# Mutating a nanobody against a ParB family partition protein

The target, from a ParB/RepB/Spo0J family partition protein of Tepidanaerobacter acetatoxydans: MLGISRSNLSVVNIPLEEIQPNIYQPRKDFNDESLNELTNSIKSYGVLQPIVVRRNGRGGYEIIAGERRWRACQKAGLKEIPAIIKDAKDADTAILALMENIQREDL

The starting nanobody: QVQLQESGGGLVQAGGSLRLSCVASGRIDDDNLMVWFRQAPGKERKFVAAIIADLISYAESVKGRFTISRDNAKNTVHLQMNSLKPEDTAVYYCHSLDIDTGAQYWGKGTQVTVSS

A model of the two together, with the target as the first chain:
Amino acid sequence: MLGISRSNLSVVNIPLEEIQPNIYQPRKDFNDESLNELTNSIKSYGVLQPIVVRRNGRGGYEIIAGERRWRACQKAGLKEIPAIIKDAKDADTAILALMENIQREDL
Amino acid sequence: QVQLQESGGGLVQAGGSLRLSCVASGRIDDDNLMVWFRQAPGKERKFVAAIIADLISYAESVKGRFTISRDNAKNTVHLQMNSLKPEDTAVYYCHSLDIDTGAQYWGKGTQVTVSS
């Protein structure tokens, strides 16, 4: 056990090009100051909290939560993003992994 | 700085219902993980329910009795508590976690007391 939490076992890095935004409610509040601030933070630190995705049935993924982080990673020029894939477990496991990962990092 | 304010707690008899609300002073949206915790006297704080986007999770002890919901337009999260039992007696805390920034906020809690 290398000090890696259980949340690291449920987080995988997914290429940005394999991820699509939620087409039912793509709410882009502009590319406003908050998105630019997040982009700059990602460029500076490279520390990312995972997004939540599901498989879209065509070999790719659809964002459930974290669209602003996905867009910020694109603007920052990253090629991949850490993600939790819901399709392997129910919502309980995905939410628990997200809570453990964020709380463990610095909070 | 975001502040969270819980309301809706009180004294209720077993089998009754309460609806808790948590109002945020700032915007909450699909990138905020909203969580209800509860803490009984002398016990550790325990997870009750959480919501982020269309994902919802409940503690096993409350499944089927409690329903979490969110109204992003009003920056509010609710916890509908039905079929209340004495073991549900606790201070209920609202918690917000912004998955984009890692920022966390806690409410001050609201007391729920279920009498037999």
């Amino acid at each position: 056990m290398l000090g890696i939490s259980r949340s690291n076992l449920s987080v995988v890095n997914i290429p940005l090009e394999e991820i699509q935004p939620n087409i039912y409610q793509p709410r882009k509040d502009f590319n406003d100051e908050s998105l630019n601030e997040l982009t700059n933070s990602i460029k500076s630190y490279g520390v990312l909290q995972p997004i939540v995705v599901r498989r879209n049935g065509r070999g790719g993924y659809e964002i459930i939560a974290g669209e602003r982080r996905w867009r910020a990673c694109q603007k920052a020029g990253l090629k991949e993003i850490p993600a939790i894939i819901k399709d392997a477990k129910d919502a309980d496991t995905a939410i628990l992994a997200l809570m453990e990962n964020i709380q463990r990092e610095d909070l | 700085q975001v502040q969270l304010q819980e309301s809706g707690g009180g004294l209720v008899q077993a089998g009754g219902s309460l609806r808790l609300s948590c109002v945020a002073s700032g915007r909450i949206d699909d990138d905020n993980l909203m969580v209800w915790f509860r803490q009984a006297p002398g016990k550790e704080r325990k997870f009750v329910a959480a919501i982020i986007a269309d994902l919802i999770s409940y503690a096993e002890s409350v499944k089927g009795r409690f329903t979490i919901s969110r109204d992003n337009a009003k920056n509010t999260v609710h916890l509908q508590m039905n079929s209340l039992k004495p073991e549900d007696t606790a201070v209920y805390y609202c918690h917000s976690l912004d998955i984009d920034t890692g920022a966390q906020y806690w409410g001050k809690g609201t007391q729920v007391t279920v009498s037999s």

Numbering runs sequentially along each chain, not by an antibody scheme. All structures here were modelled, and every effect on binding is a prediction drawn from them.

The site combined a hydrophobic helical surface (Ile95, Leu98, Met99, Ile102), strand residues Ile64 and Ala65, and charged side chains including Arg54, Arg68, Arg69 and Asp92. The nanobody met it with all three CDR loops and part of its framework.

## 1. D100V

With D100V in CDR3, predicted binding was essentially unchanged. Asp100 had formed a salt bridge with the target's Arg68 and a backbone hydrogen bond to Arg69. Valine cannot form that bridge, but the variant's placement was uncertain, leaving the tie unexplained. The starting nanobody remained the working design.

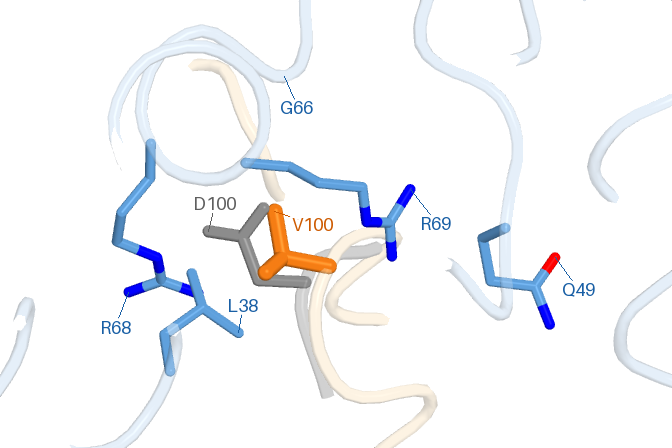
D100V near the target's Arg68 and Arg69, with the old side chain gray, the new one orange and target residues blue. Here and below, any dashes link polar atoms that lie close in one sampled model; the text goes by what most predictions agree on, which may be fewer bonds.

## 2. L97F

The calculation favored L97F in CDR3. Leucine and phenylalanine both rested against the target's Ile102, so the larger ring probably covered the same hydrophobic surface more fully. Phe97 entered the working design.

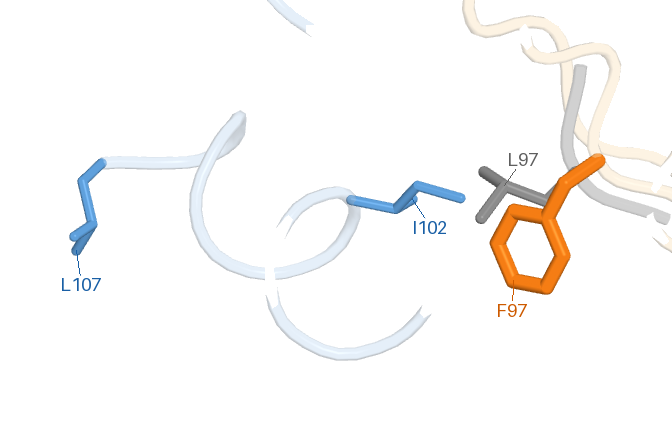
L97F beside the target's Ile102 and Leu107.

## 3. L33F

L33F in CDR1 reduced predicted binding. Leu33 had leaned on the target's Leu98, and the variant could not be placed reliably. The ring may have fitted poorly among its neighbors in this design, and it was not kept.

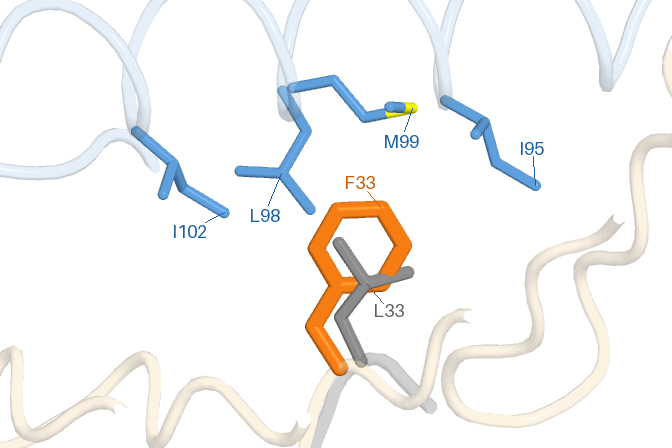
L33F with the target's Ile95, Leu98, Met99 and Ile102.

## 4. L55V

L55V in CDR2 was expected to hurt. Leu55 had nestled among the target's Ile64, Lys86, Ala91 and Ile95. The variant's position was unresolved, but the shorter valine plausibly could not span that pocket. Leucine stayed.

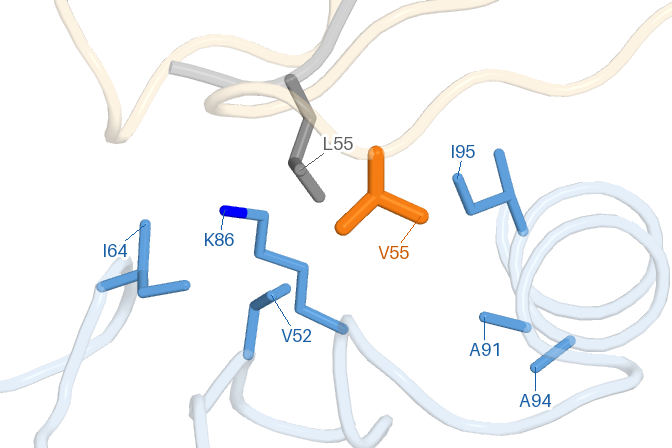
L55V among the target's Ile64, Lys86, Ala91 and Ile95.

## 5. L33F, A53G and L55V

Combining L33F, A53G and L55V sharply reduced predicted binding. The original side chains had all made nonpolar contacts, Leu33 with the target's Leu98, Ala53 with Ile64, and Leu55 with its pocket. No dependable arrangement emerged. Two of these mutations had already been disfavored singly, and the set was discarded.

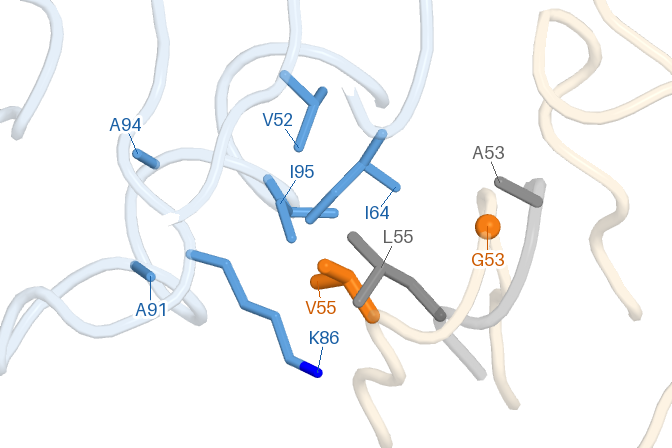
L55V and A53G near the target's Ile64, Lys86, Ala91 and Ile95.

## 6. G102R

G102R in CDR3 was disfavored by the calculation. Gly102 had only grazed the target's Gln49. Arginine adds bulk and positive charge near an arginine-rich site, which might be unwelcome, though the model was too uncertain to show a cause. Glycine was retained.

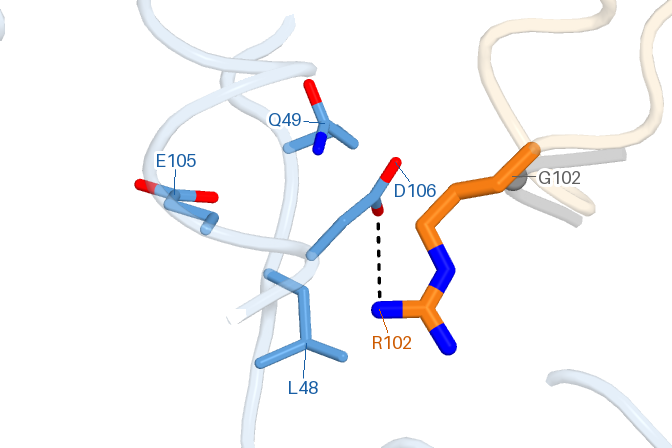
G102R near the target's Leu48, Gln49, Glu105 and Asp106.

## 7. L33F, L55V and Y58S

Predicted binding fell steeply with L33F, L55V and Y58S together. The two leucines had supplied hydrophobic packing, while Tyr58 in CDR2 merely brushed the target's Asp92. This complex also lacked a trustworthy model, and the serine's own effect could not be separated out. None was adopted.

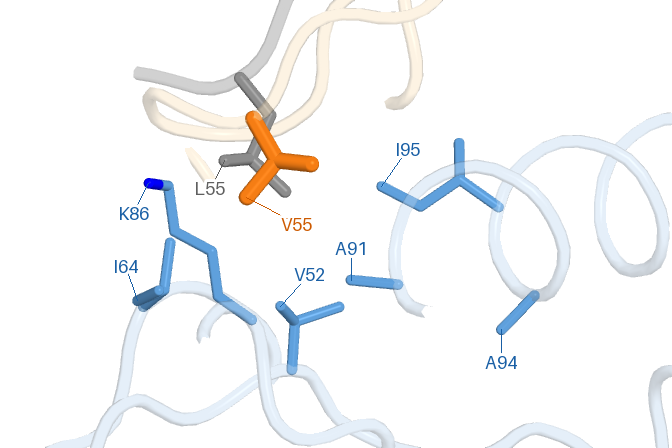
L55V with the target's Val52, Ile64, Lys86 and Ile95.

## 8. D29E, D54E and G102Q

D29E, D54E and G102Q together left predicted binding about level. In CDR1, Asp29 had skimmed the target's Arg27, and glutamate found no stable partner. Glu54 preserved the salt bridge to the target's Arg54 and added packing on Ile64. Gln102 lay against the target's Leu48 and Gln49, hydrogen bonding to the latter.

Elsewhere, the binder's Asp100 gained Leu38 and Arg69, but Leu55 lost Ala91, and Ile99 lost Ala65 and Gly66. Gains and losses may have cancelled, and the working design stood.

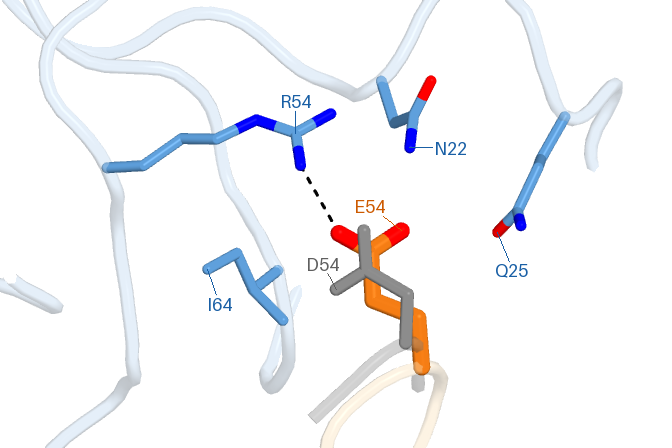
D54E beside the target's Arg54 and Ile64.

## 9. A53G

On its own, A53G in CDR2 was expected to hurt. It removed the methyl group that had met the target's Ile64. Lost packing or a looser loop could have mattered in this design, but the variant's placement was doubtful. Alanine stayed.

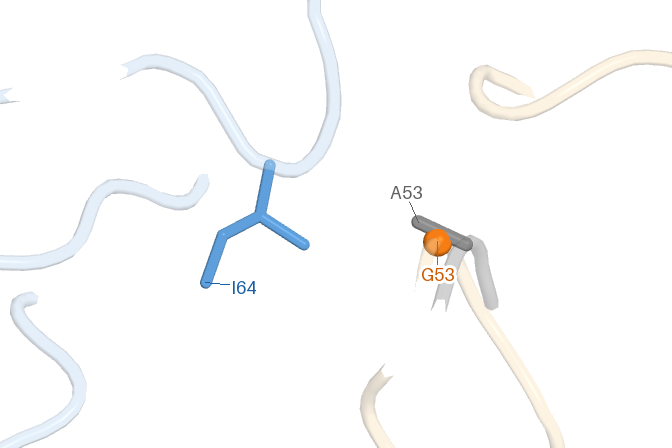
A53G next to the target's Ile64.

## 10. L33F, I56F and I99L

L33F, I56F and I99L together greatly improved predicted binding. Where Leu33 had met only Leu98, Phe33 spread across the target's Ile95, Leu98, Met99 and Ile102. In CDR3, Ile99 had contacted the target's Ala65, Gly66 and Arg69, whereas Leu99 faced Gln49, Leu98 and Ile102. Position 56 in CDR2 stayed peripheral, brushing Ala91, Asp92 and Ile95 both before and after.

The binder's Asp31 and Asp100 each gained a salt bridge to Arg69. Asp100 also picked up Leu38, while losing its packing on Arg68 and its backbone-mediated hydrogen bonds with Arg69.

Since L33F alone had been disfavored, the ring apparently needed different neighbors, perhaps Leu99 sharing the same helical surface. No single mutation can take the credit, and all three joined the working design.

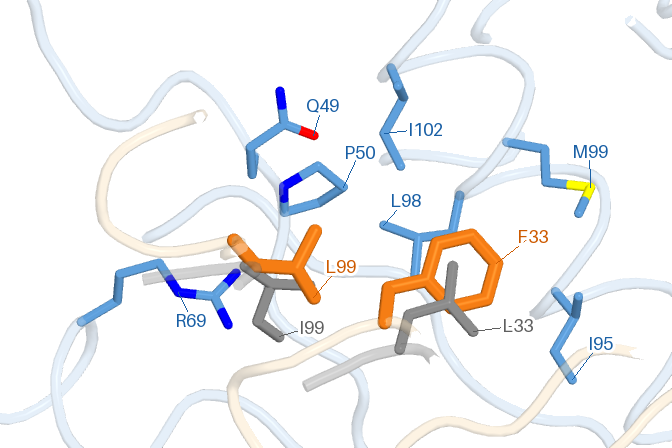
I99L and L33F with the target's Gln49, Ile95, Leu98, Met99 and Ile102.

## 11. L55V

In this new background, L55V was strongly disfavored. Valine still touched the target's Lys86, Ala91 and Ile95 but no longer reached Ile64, and the nanobody shifted. The binder's Asp54 lost Arg54, Ser57 lost its hydrogen bond to Asp92, and Leu99 left Ile102. New packing by its Phe37, Phe47 and Ile52 evidently did not compensate. Leucine's reach seemed to help seat the whole interface, and it was kept.

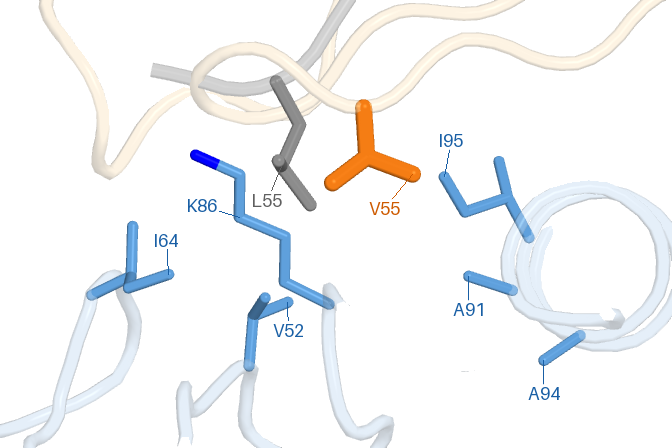
L55V amid the target's Ile64, Lys86, Ala91 and Ile95.

## 12. A53G

This time A53G left predicted binding roughly unchanged. Contact with the target's Ile64 dwindled, while the binder's Leu99 gained packing on Arg69. The remodelled interface may have depended less on the methyl group than the one in trial 9. The working design kept alanine.

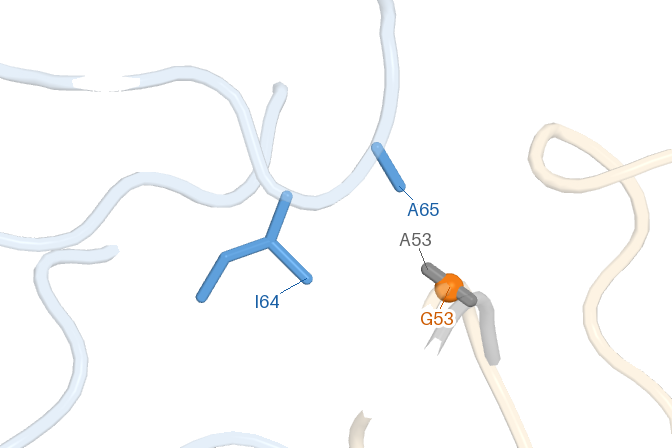
A53G near the target's Ile64 and Ala65.

## 13. F97L

The reversion F97L reduced predicted binding. Phe97 had pressed against the target's Gln49 and Ile102, but leucine only grazed Gln49, Leu98 and Asn101. The binder's Leu99 also lost Ile102. Despite new contacts from its Ala50, His95 and Leu99, the result agreed with trial 2, suggesting that the ring filled this space better. Phe97 remained.

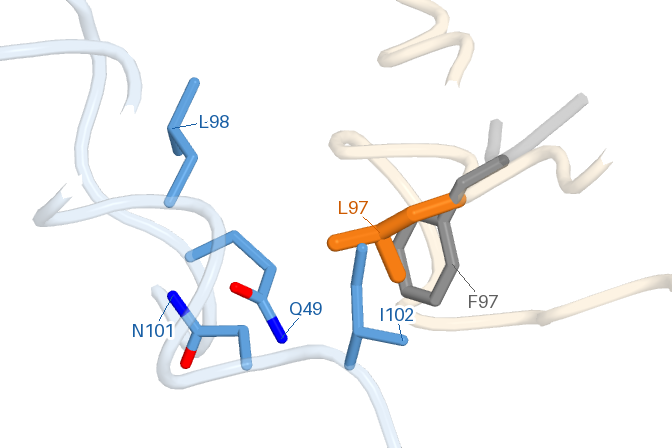
F97L with the target's Gln49, Leu98, Asn101 and Ile102.

## 14. D100G

The calculation disfavored D100G. Asp100 now lay against the target's Leu38 and formed salt bridges with both Arg68 and Arg69. Glycine gave up those bridges and kept only faint contact with Leu38 and Arg69. Aspartate probably mattered more in this arrangement than in trial 1, and it stayed.

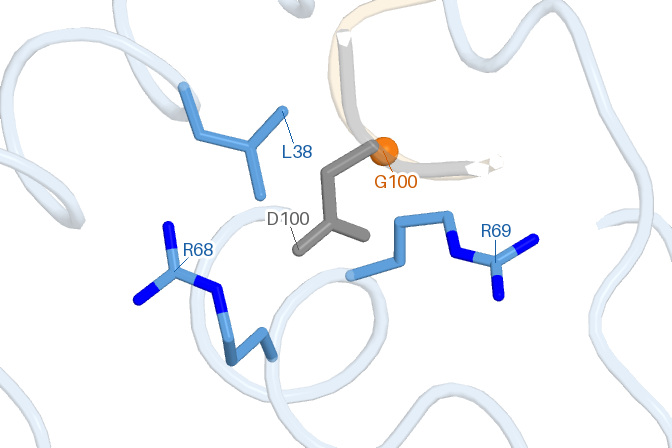
D100G facing the target's Leu38, Arg68 and Arg69.

## 15. D100Q

D100Q was expected to hurt badly. Glutamine kept the packing on the target's Leu38, but offered only a neutral hydrogen bond to Arg68 in place of the salt bridges. The binder's Asp54 also lost Arg54, while Phe37 picked up the target's Leu2. Missing charge alone would not explain a larger drop than with glycine, so the wider disturbance may have contributed. The mutation was dropped.

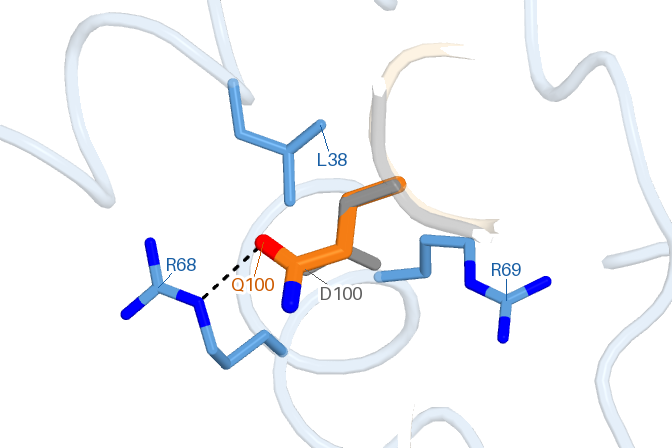
D100Q beside the target's Leu38, Arg68 and Arg69.

## 16. Y58S

Tested alone, Y58S improved predicted binding. Tyrosine had made only glancing contact with the target's Asp92, and serine made no consistent contact. The binder's Asp31 gained a salt bridge to Arg27, so the benefit may have been indirect, though the contacts do not show how. Ser58 was carried into the working design.

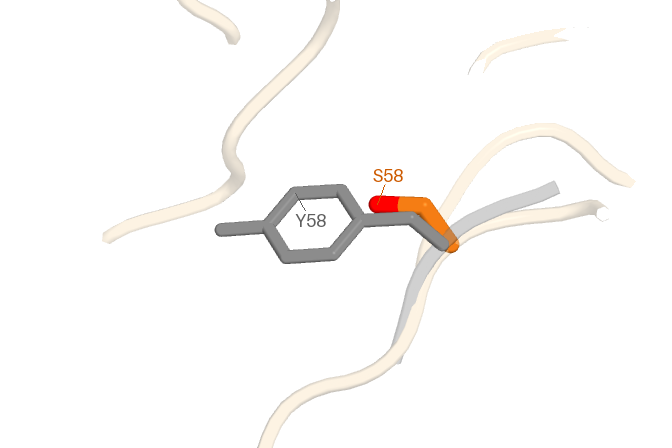
Y58S, with no target residue close enough to be drawn.

## 17. F56Y

F56Y made no real difference to predicted binding. Both rings sat at the fringe of the target's Ala91, Asp92 and Ile95, and the added hydroxyl found no partner there. Phe56 was retained.

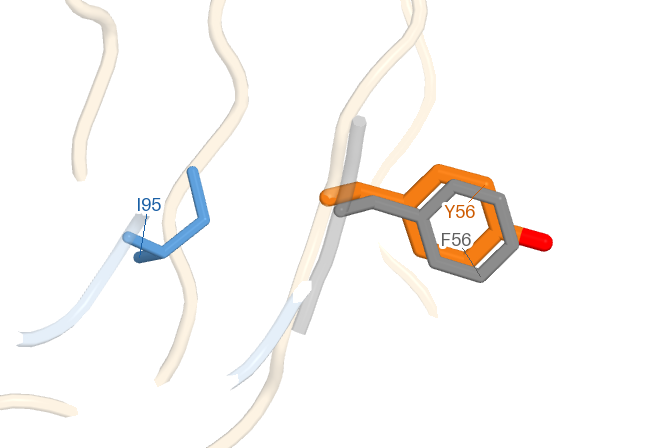
F56Y near the target's Ile95.

## 18. I52S

I52S in CDR2 caused a large reduction in predicted binding. Ile52 had sat against the target's Ala65 and Leu98, which the small, polar serine hardly reached. The binder's Asp31 lost its hydrogen bond to the Gly66 backbone, Ala53 moved from Ile64 to Ala65, and Asp54 lost Arg54. Asp31 gained Arg68 and Leu55 gained the target's Val52, apparently too little to offset losing a hydrophobic anchor. Isoleucine stayed.

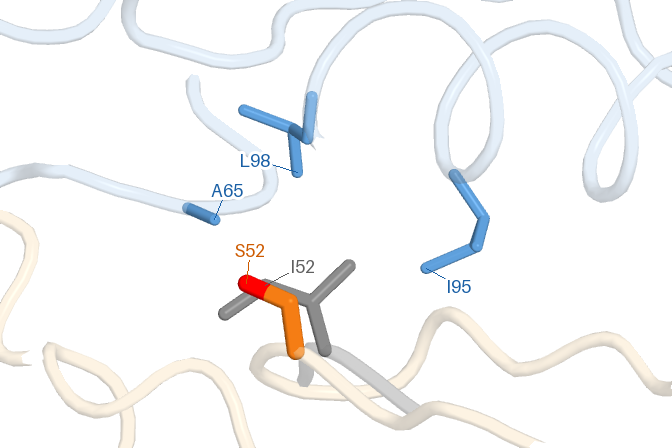
I52S with the target's Ala65, Ile95 and Leu98.

## What this target wants from a binder

The best design came from trial 16: QVQLQESGGGLVQAGGSLRLSCVASGRIDDDNFMVWFRQAPGKERKFVAAIIADLFSSAESVKGRFTISRDNAKNTVHLQMNSLKPEDTAVYYCHSFDLDTGAQYWGKGTQVTVSS

It carried L33F, I56F, Y58S, L97F and I99L. Its predicted binding was far better than the starting nanobody's, and its interface was modelled with confidence.

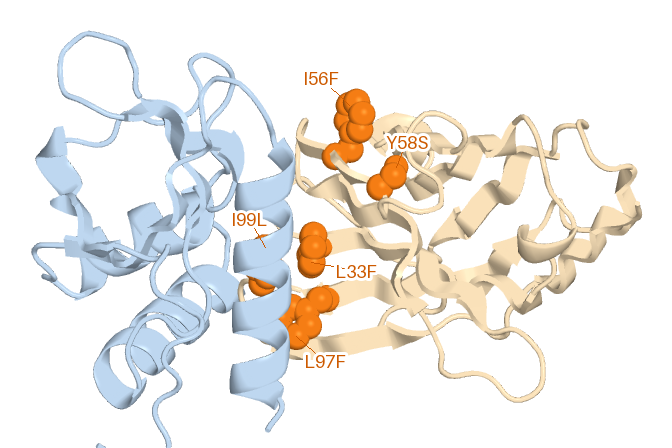
The whole final complex, with the target pale blue, the binder pale orange and side chains that differ from the start as orange spheres.

The predictions favor large hydrophobic side chains over the target's helix from Ile95 to Ile102. The binder's Phe33, Phe97 and Leu99 covered it, with framework Phe47 on Met99, although Phe33 was favored only when accompanied by Phe56 and Leu99. In CDR2, they favor Ile52 against Ala65 and Leu98, and Leu55 reaching Ile64, Lys86 and Ala91.

Around that core, the models favor acidic residues facing the target's arginines: Asp100 for Arg68 and Arg69, Asp54 for Arg54, and Asp29 and Asp31 for Arg27, with Asp31 also reaching Arg69. The binder's Ser57 and Lys63 paired with the target's Asp92, and Gln104 with Asp106, though these were never varied. Position 56 accepted either phenylalanine or tyrosine, and serine was preferred to tyrosine at 58.

The calculations argue against shrinking binder positions 52, 55 or 97, placing arginine at 102, or neutralizing Asp100 once it engages both arginines. Effects at positions 33 and 53 varied with the rest of the design, so a verdict there should be rechecked when other residues change.